Student: The target is phosphoribosylglycinamide formyltransferase 1 from Hypocreomycetidae: MHMQLLERKKQASLGNGQEKPDLIVLAGWMHVFSTSFLEPLEKAGVKIINLHPALPGEFDGARAIERAFEELKAGRIKRTGIMAHYVIDEVDRGEPIITQEIEWNGEELEDLEKKIHSYEHGLIVRATAIVAKAIVDKRDI

The starting nanobody is: EVQLVESGGGVVQPGGSLRLSCVASRILSSIDRMAWYRQTPGNQRDWLATIFIDGTPYYADSVKGRFTVSRDNAKNTVYLQMNSLRPEDTALYYCRDSIYDYWGQGTLVTVSS

Co-folded model of the target and the binder:
Amino acid sequence: MHMQLLERKKQASLGNGQEKPDLIVLAGWMHVFSTSFLEPLEKAGVKIINLHPALPGEFDGARAIERAFEELKAGRIKRTGIMAHYVIDEVDRGEPIITQEIEWNGEELEDLEKKIHSYEHGLIVRATAIVAKAIVDKRDI
Amino acid sequence: EVQLVESGGGVVQPGGSLRLSCVASRILSSIDRMAWYRQTPGNQRDWLATIFIDGTPYYADSVKGRFTVSRDNAKNTVYLQMNSLRPEDTALYYCRDSIYDYWGQGTLVTVSS
Repeated sequence: MHMQLLERKKQASLGNGQEKPDLIVLAGWMHVFSTSFLEPLEKAGVKIINLHPALPGEFDGARAIERAFEELKAGRIKRTGIMAHYVIDEVDRGEPIITQEIEWNGEELEDLEKKIHSYEHGLIVRATAIVAKAIVDKRDI
Repeated sequence: EVQLVESGGGVVQPGGSLRLSCVASRILSSIDRMAWYRQTPGNQRDWLATIFIDGTPYYADSVKGRFTVSRDNAKNTVYLQMNSLRPEDTALYYCRDSIYDYWGQGTLVTVSS
């Protein structure tokens, strides 16, 4: 589980000593955030994005790759995917920012996991860049 | 600055259909993805559907098979076709430019006998 602050601003007049980030990037965060944690961040305009190894509306929550693999083996689906999405109150159900469909070519679970993980770094970097650019663009208006 | 204006809301009986429209003040082809949300009193806005610039749609489980999102870039418009409407679909419906975080004012849909 990884949590990164993409951008940090210094506050020259801090009474309480803490800066708020513009964007929080989560890489495979699986814990549900409480409303008491999320609501102040939303009010402060902080964006939170997460990487989930499934397409929107599919295999929410833990063990998404394993659950997708079982459906692929059973022939109930023909592909899976990965997405970066906004974090809201529901785990892995927030609005997608970017998606990547990933075909299954009959690989075993271990090789499917490796294939999916090979897309993760590039996808989260691109999602971060998209959201960060939009944040900066709005300030420069 | 982007202005988004929703229309097409109204009162409809259960089982009925409505099509919502969202017209953008800027060329829609510069808006990479557009989303639909809805909100009931006292609750957070719920994500319903997103359509990407290439026309690829994604849906929340709660509306899959009943709602269809589409876009017409020539008209700077995104649509939400809502079929098989239920009383629990009663809400204020918003469109959103997801990346720049612009919201419309909303259009009210009431599903009641």

Where does it sit?

Tutor: Against the target's loop residues Glu95 and Pro96, the strand from Ile97 to Thr99, and a helix bearing Ile130, Ala134 and Lys138. Numbering is sequential along each chain, with no antibody scheme. All structures and outcomes here are computational predictions, and none has been measured experimentally.

Student: Take p.Thr50Tyr with p.Tyr58Arg in the binder's CDR2. Thr50 rests on the target's Pro96, while Tyr58 touches Pro56 and hydrogen-bonds to Thr99.

Tutor: The calculation strongly disfavors this variant and finds no reliable pose. A ring at 50 may crowd the proline, and arginine may poorly replace the flat surface at 58.

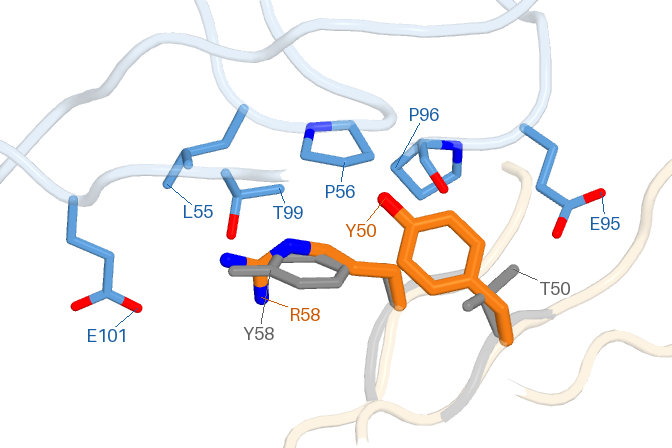
Binder p.Thr50Tyr and p.Tyr58Arg overlaid on the earlier pose near target Pro56, Pro96 and Thr99, with old side chains gray, new ones orange and target residues blue. Only one of the repeated predictions is pictured each time, with dashes for its possible hydrogen bonds; a bond that most other predictions lack is treated as absent in the text.

Student: What about p.Arg33Val with p.Tyr58Leu? Arg33, in CDR1, lies against the target's Ile97 and hydrogen-bonds to its backbone.

Tutor: They are predicted to diminish binding sharply, leaving the placement uncertain. Neither new side chain can hydrogen-bond, which may matter at either position.

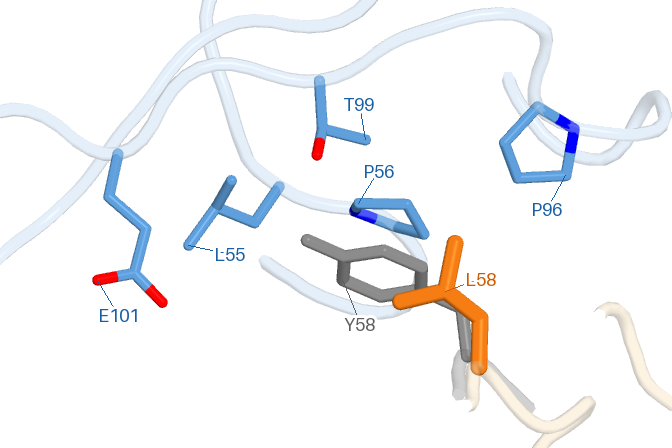
Binder p.Tyr58Leu near target Pro56, Pro96 and Thr99.

Student: And p.Arg33Tyr with p.Tyr100Trp? In CDR3, Tyr100 touches the target's Ala134 and hydrogen-bonds to Asp137, while its backbone bonds to Lys138.

Tutor: This pair is heavily disfavored, with no trustworthy complex. Either larger ring system might be hard to accommodate.

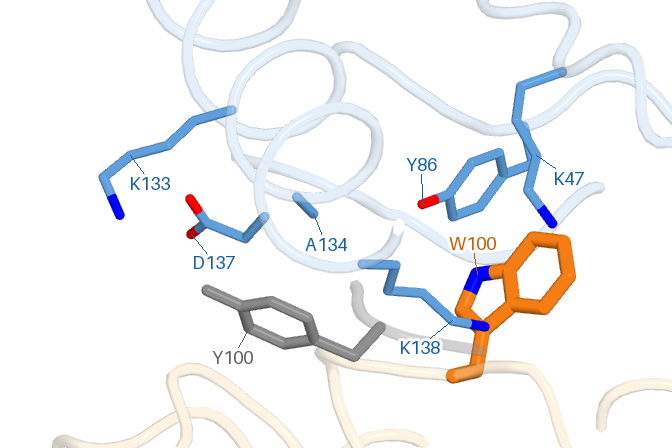
Binder p.Tyr100Trp overlaid on the earlier pose near target Ala134, Asp137 and Lys138.

Student: Consider p.Ala35Phe with p.Ser98Ile. Both old residues meet the target's Glu95, Ala35 by packing and Ser98 by a hydrogen bond. Ser98's backbone also bonds to the target's Tyr86.

Tutor: Predicted binding falls steeply, and no clear pose emerges. Surrounding a carboxylate with greasy bulk while removing a hydroxyl partner is probably costly.

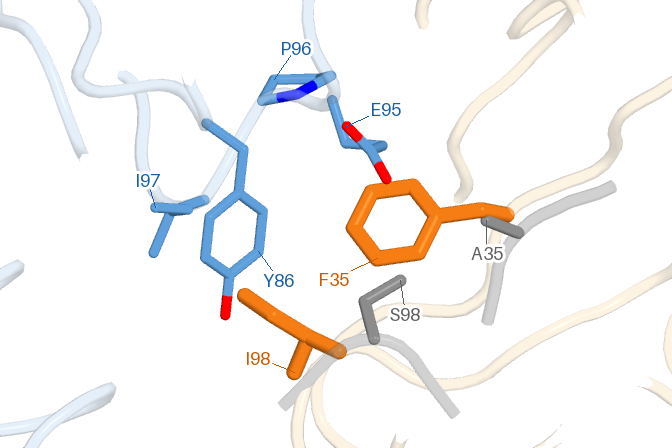
Binder p.Ala35Phe and p.Ser98Ile near target Tyr86 and Glu95.

Student: How about p.Arg33Ser, at the contact with target Ile97, and p.Ile99Gln? The binder's Ile99 lies against the target's Ile130.

Tutor: The calculation disfavors them. Ser33 only grazes the target's Glu95, and Gln99 its Ala134. Binder Lys64 gains contact with target Gly57, but Phe52, Ser98 and Tyr100 lose some of theirs. Serine may be too short to reach the strand, and glutamine too polar for the helix patch.

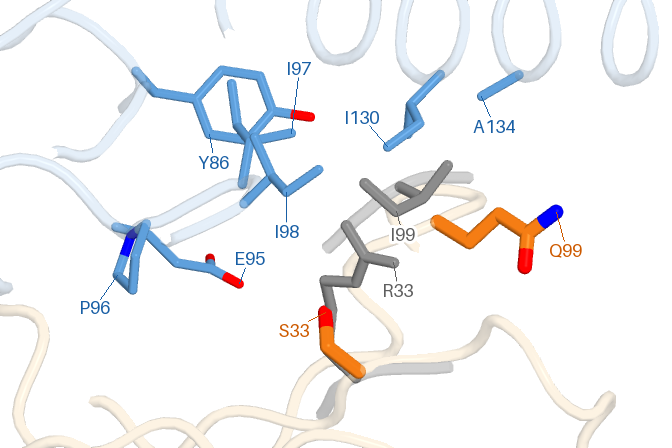
Binder p.Arg33Ser and p.Ile99Gln near target Glu95, Ile97, Ile130 and Ala134.

Student: Suppose we take p.Ser98Lys with p.Ile99Val, changing the neighbors that meet the target's Glu95 and Ile130.

Tutor: Binding is predicted to diminish greatly, without a dependable pose. Lysine complements glutamate in charge but may be too long here, and valine offers less surface than isoleucine.

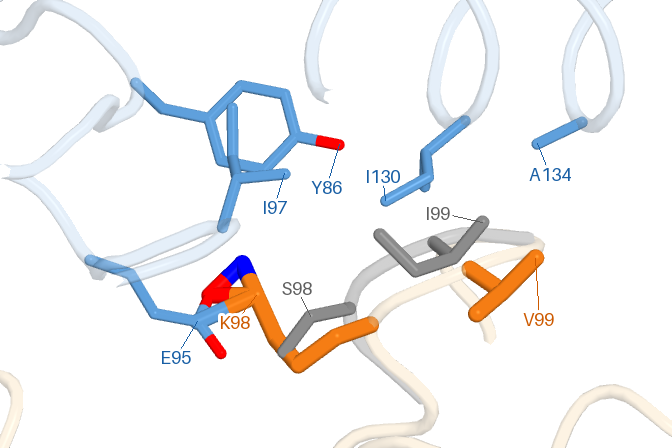
Binder p.Ser98Lys and p.Ile99Val near target Glu95 and Ile130.

Student: What of p.Arg33Leu and p.Ile99Leu, again facing the target's Ile97 and Ile130?

Tutor: Predicted binding is essentially unchanged, so the starting design remains the incumbent, our best so far. Leu99 keeps the Ile130 contact. Leu33 merely brushes the target's Pro96 and Ile97, and binder Tyr100 loses target Asp137. Arginine thus appears dispensable at 33, though a gain and a loss could be canceling.

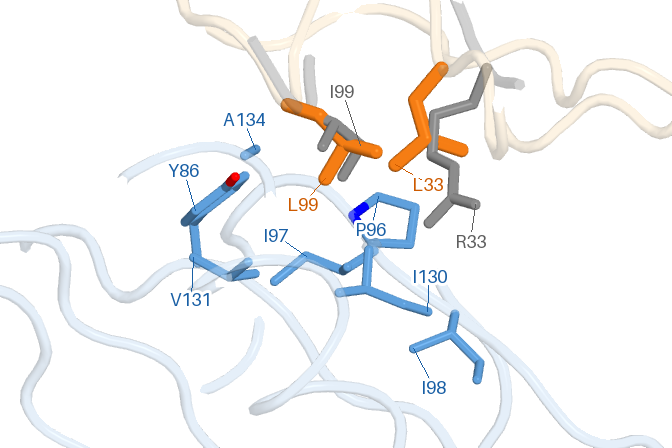
Binder p.Arg33Leu and p.Ile99Leu near target Pro96, Ile97 and Ile130.

Student: Now p.Tyr100Leu with p.Tyr102Glu. These CDR3 tyrosines lie along the target's helix, Tyr100 at Ala134, Asp137 and Lys138, and Tyr102 at Lys138.

Tutor: That variant is disfavored by the calculation. Leu100 retains only the backbone bond to Lys138, which Glu102 hardly reaches despite its opposite charge. Binder Phe52 and Ile99 also lose target Ile98 and Ile130, respectively. The rings may supply packing that the replacements cannot.

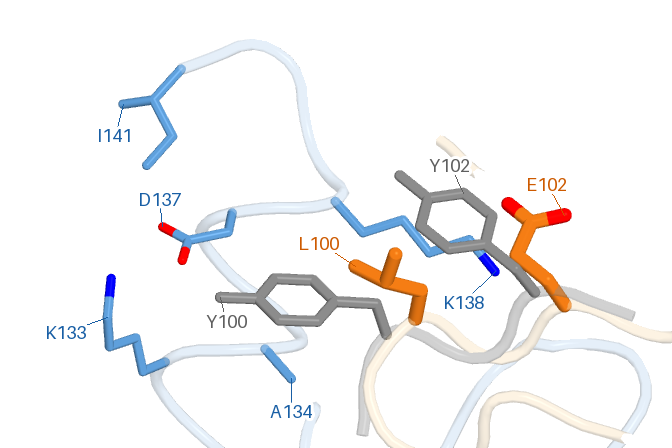
Binder p.Tyr100Leu and p.Tyr102Glu near target Ala134, Asp137 and Lys138.

Student: And p.Leu28Ile with p.Ile99Leu? Leu28, in CDR1, has no lasting target contact, while Ile99 touches the target's Ile130.

Tutor: They are predicted to boost binding, and both carry forward in a new incumbent. Ile28 stays off the target and Leu99 rests on Ile130. Binder Asp61 gains target Gly57, while Phe52 loses target Ile98 and Ser98 its backbone bond to target Tyr86. These contacts don't explain the gain, and neither substitution is isolated.

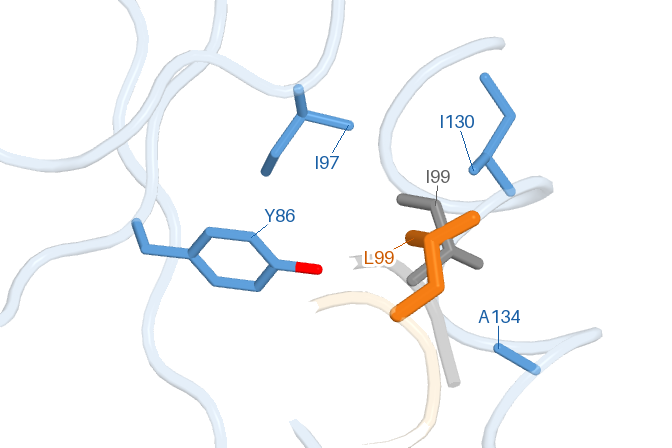
Binder p.Ile99Leu near target Ile130 and Ala134.

Student: On that incumbent, take p.Phe52Lys with p.Tyr100Trp. CDR2's Phe52 covers the target's Pro96 and Ile97, and Tyr100 meets Ala134 and Lys138.

Tutor: The calculation disfavors this by a wide margin and cannot place the binder reliably. Lysine would put charge on a nonpolar patch, although tryptophan, seen in an earlier setback, is also suspect.

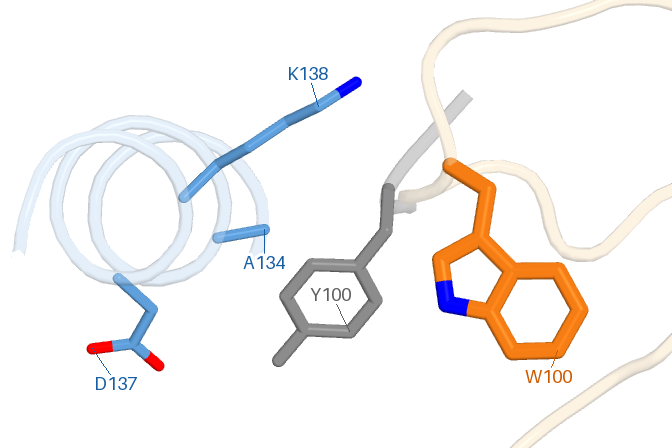
Binder p.Tyr100Trp overlaid on the earlier pose near target Ala134, Asp137 and Lys138.

Student: What about p.Arg33Asn with p.Phe52Tyr? Both old residues touch the target's Ile97, Arg33 through a backbone hydrogen bond as well.

Tutor: A large drop in binding is predicted, with no settled pose. Tyrosine's hydroxyl might lack room or a partner, but this pair alone cannot assign blame.

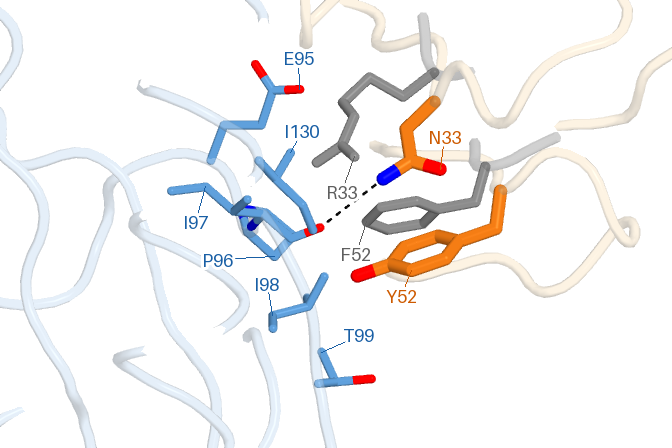
Binder p.Arg33Asn and p.Phe52Tyr near target Pro96, Ile97 and Ile98.

Student: Consider p.Thr50Tyr with p.Ser98Asp. Thr50 now just skims the target's Glu95 and Pro96, and Ser98 hydrogen-bonds to Glu95.

Tutor: They are strongly disfavored, and the docking is uncertain. Aspartate would likely repel Glu95, while tyrosine may again be too bulky.

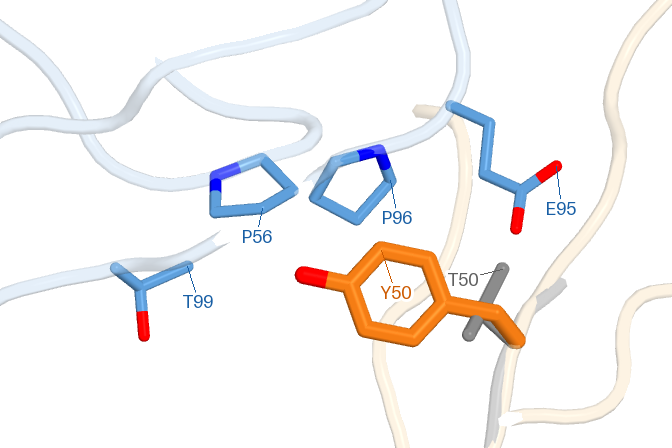
Binder p.Thr50Tyr overlaid on the earlier pose near target Glu95 and Pro96.

Student: How does p.Arg33Asn fare with p.Ile53Pro? Arg33 bonds to the target's Ile97 backbone, and Ile53, in CDR2, makes no steady contact.

Tutor: This variant is favored by the calculation and becomes the incumbent, keeping both substitutions. Asn33 hydrogen-bonds to the backbone of target Pro96 and Ile97, while Pro53 stays clear. Binder Ala35, Thr50 and Phe52 gain packing on target Glu95, Pro96 and Ile98, respectively. Phe52 loses Ile97, Asp61 loses Gly57, and the binder's Arg96 loses its salt bridge to Glu95.

A short amide may suit the exposed backbone, and proline may stiffen CDR2, but their effects can't be separated. Asn33's presence here also points suspicion at Tyr52 in the earlier pairing.

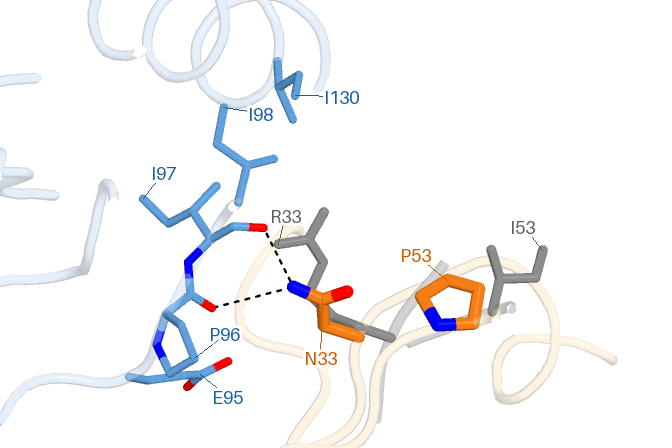
Binder p.Arg33Asn and p.Ile53Pro near target Glu95, Pro96, Ile97 and Ile98.

Student: From there, take p.Thr50Phe with p.Tyr59Leu. Thr50 rests on the target's Pro96, and Tyr59 lightly touches its Pro56 and Gly57.

Tutor: They are predicted to diminish binding severely, yielding no convincing pose. Phenylalanine lacks tyrosine's hydroxyl, so bulk at 50 looks like the shared problem, though Leu59 may contribute.

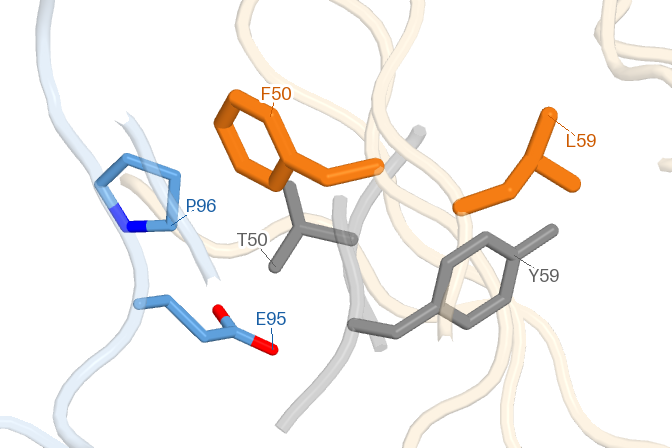
Binder p.Thr50Phe and p.Tyr59Leu, with target Glu95 and Pro96.

Student: And p.Thr50Arg with p.Ser98Lys? Thr50 meets the target's Pro96. Ser98 now touches the target's Tyr86 and hydrogen-bonds to Glu95, with its backbone bonded to Lys47.

Tutor: The calculation strongly disfavors the pair, and no firm pose appears. Positive charge near Glu95 seems not to compensate for long side chains in tight places.

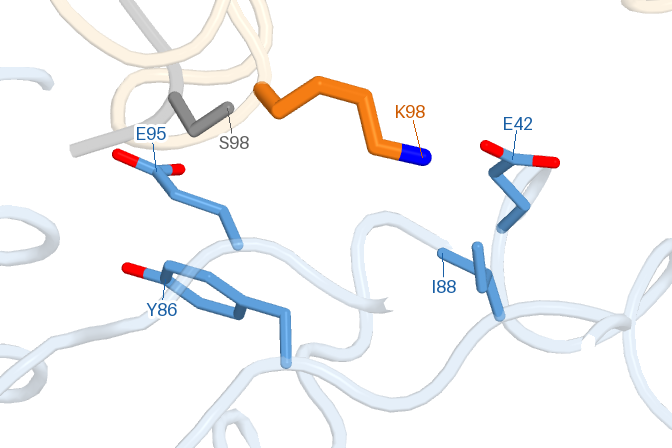
Binder p.Ser98Lys near target Tyr86, Ile88 and Glu95.

Student: What about p.Tyr100Ile with p.Tyr102Gln? Tyr100 meets the target's Ala134 and Lys138, while Tyr102 no longer has a steady contact.

Tutor: Predicted binding diminishes greatly. Ile100 scarcely touches Lys138, and Gln102 stays off the target. Binder Asp101 gains a salt bridge to Lys138, but Tyr58, Ser98 and Leu99 lose target Pro96, Lys47 and Val131, respectively. Losing the ring at 100 may loosen the wider interface.

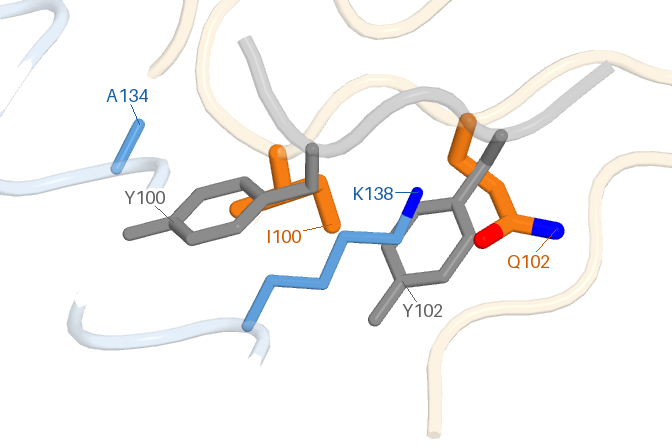
Binder p.Tyr100Ile and p.Tyr102Gln near target Ala134 and Lys138.

Student: Which design comes out best overall?

Tutor: The incumbent with p.Leu28Ile, p.Arg33Asn, p.Ile53Pro and p.Ile99Leu. The calculation favors it greatly over the start, though confidence in its interface is only moderate. Its sequence is: EVQLVESGGGVVQPGGSLRLSCVASRIISSIDNMAWYRQTPGNQRDWLATIFPDGTPYYADSVKGRFTVSRDNAKNTVYLQMNSLRPEDTALYYCRDSLYDYWGQGTLVTVSS

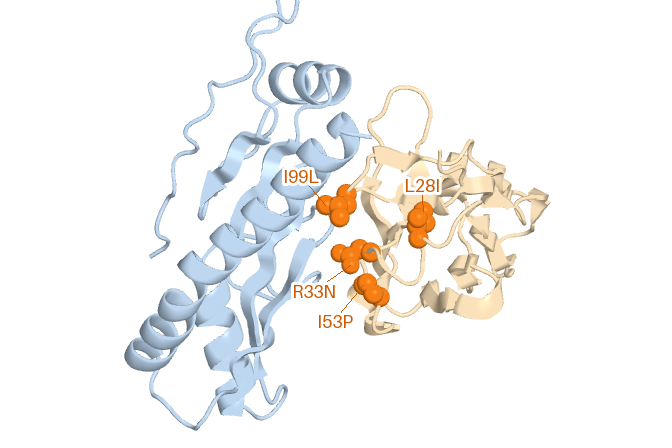
The final complex, with the target pale blue, the binder pale orange and side chains that differ from the start as orange spheres.

Student: So what does this target want from a binder?

Tutor: The predictions favor small residues and hydrogen-bond donors around the target's Glu95: the binder's Ala35, Tyr37 and Ser98. Over the target's Pro96 and the following strand, they favor compact Thr50 among the rings of Trp47, Phe52 and Tyr58, with Asn33 bonding to the backbone. Against the helix, they favor nonpolar Leu99 on the target's Ile130, Val131 and Ala134, and Tyr100 beside Ala134 and Lys138. Binder Ile28 and Pro53 accompany predicted gains without steady target contact.

The predictions argue against bulk at binder positions 35 and 50, charged or larger residues at 98, added polarity at 52 and 99, and replacing the tyrosines at 58 and 100. Since every variant pairs substitutions, these preferences remain inferences.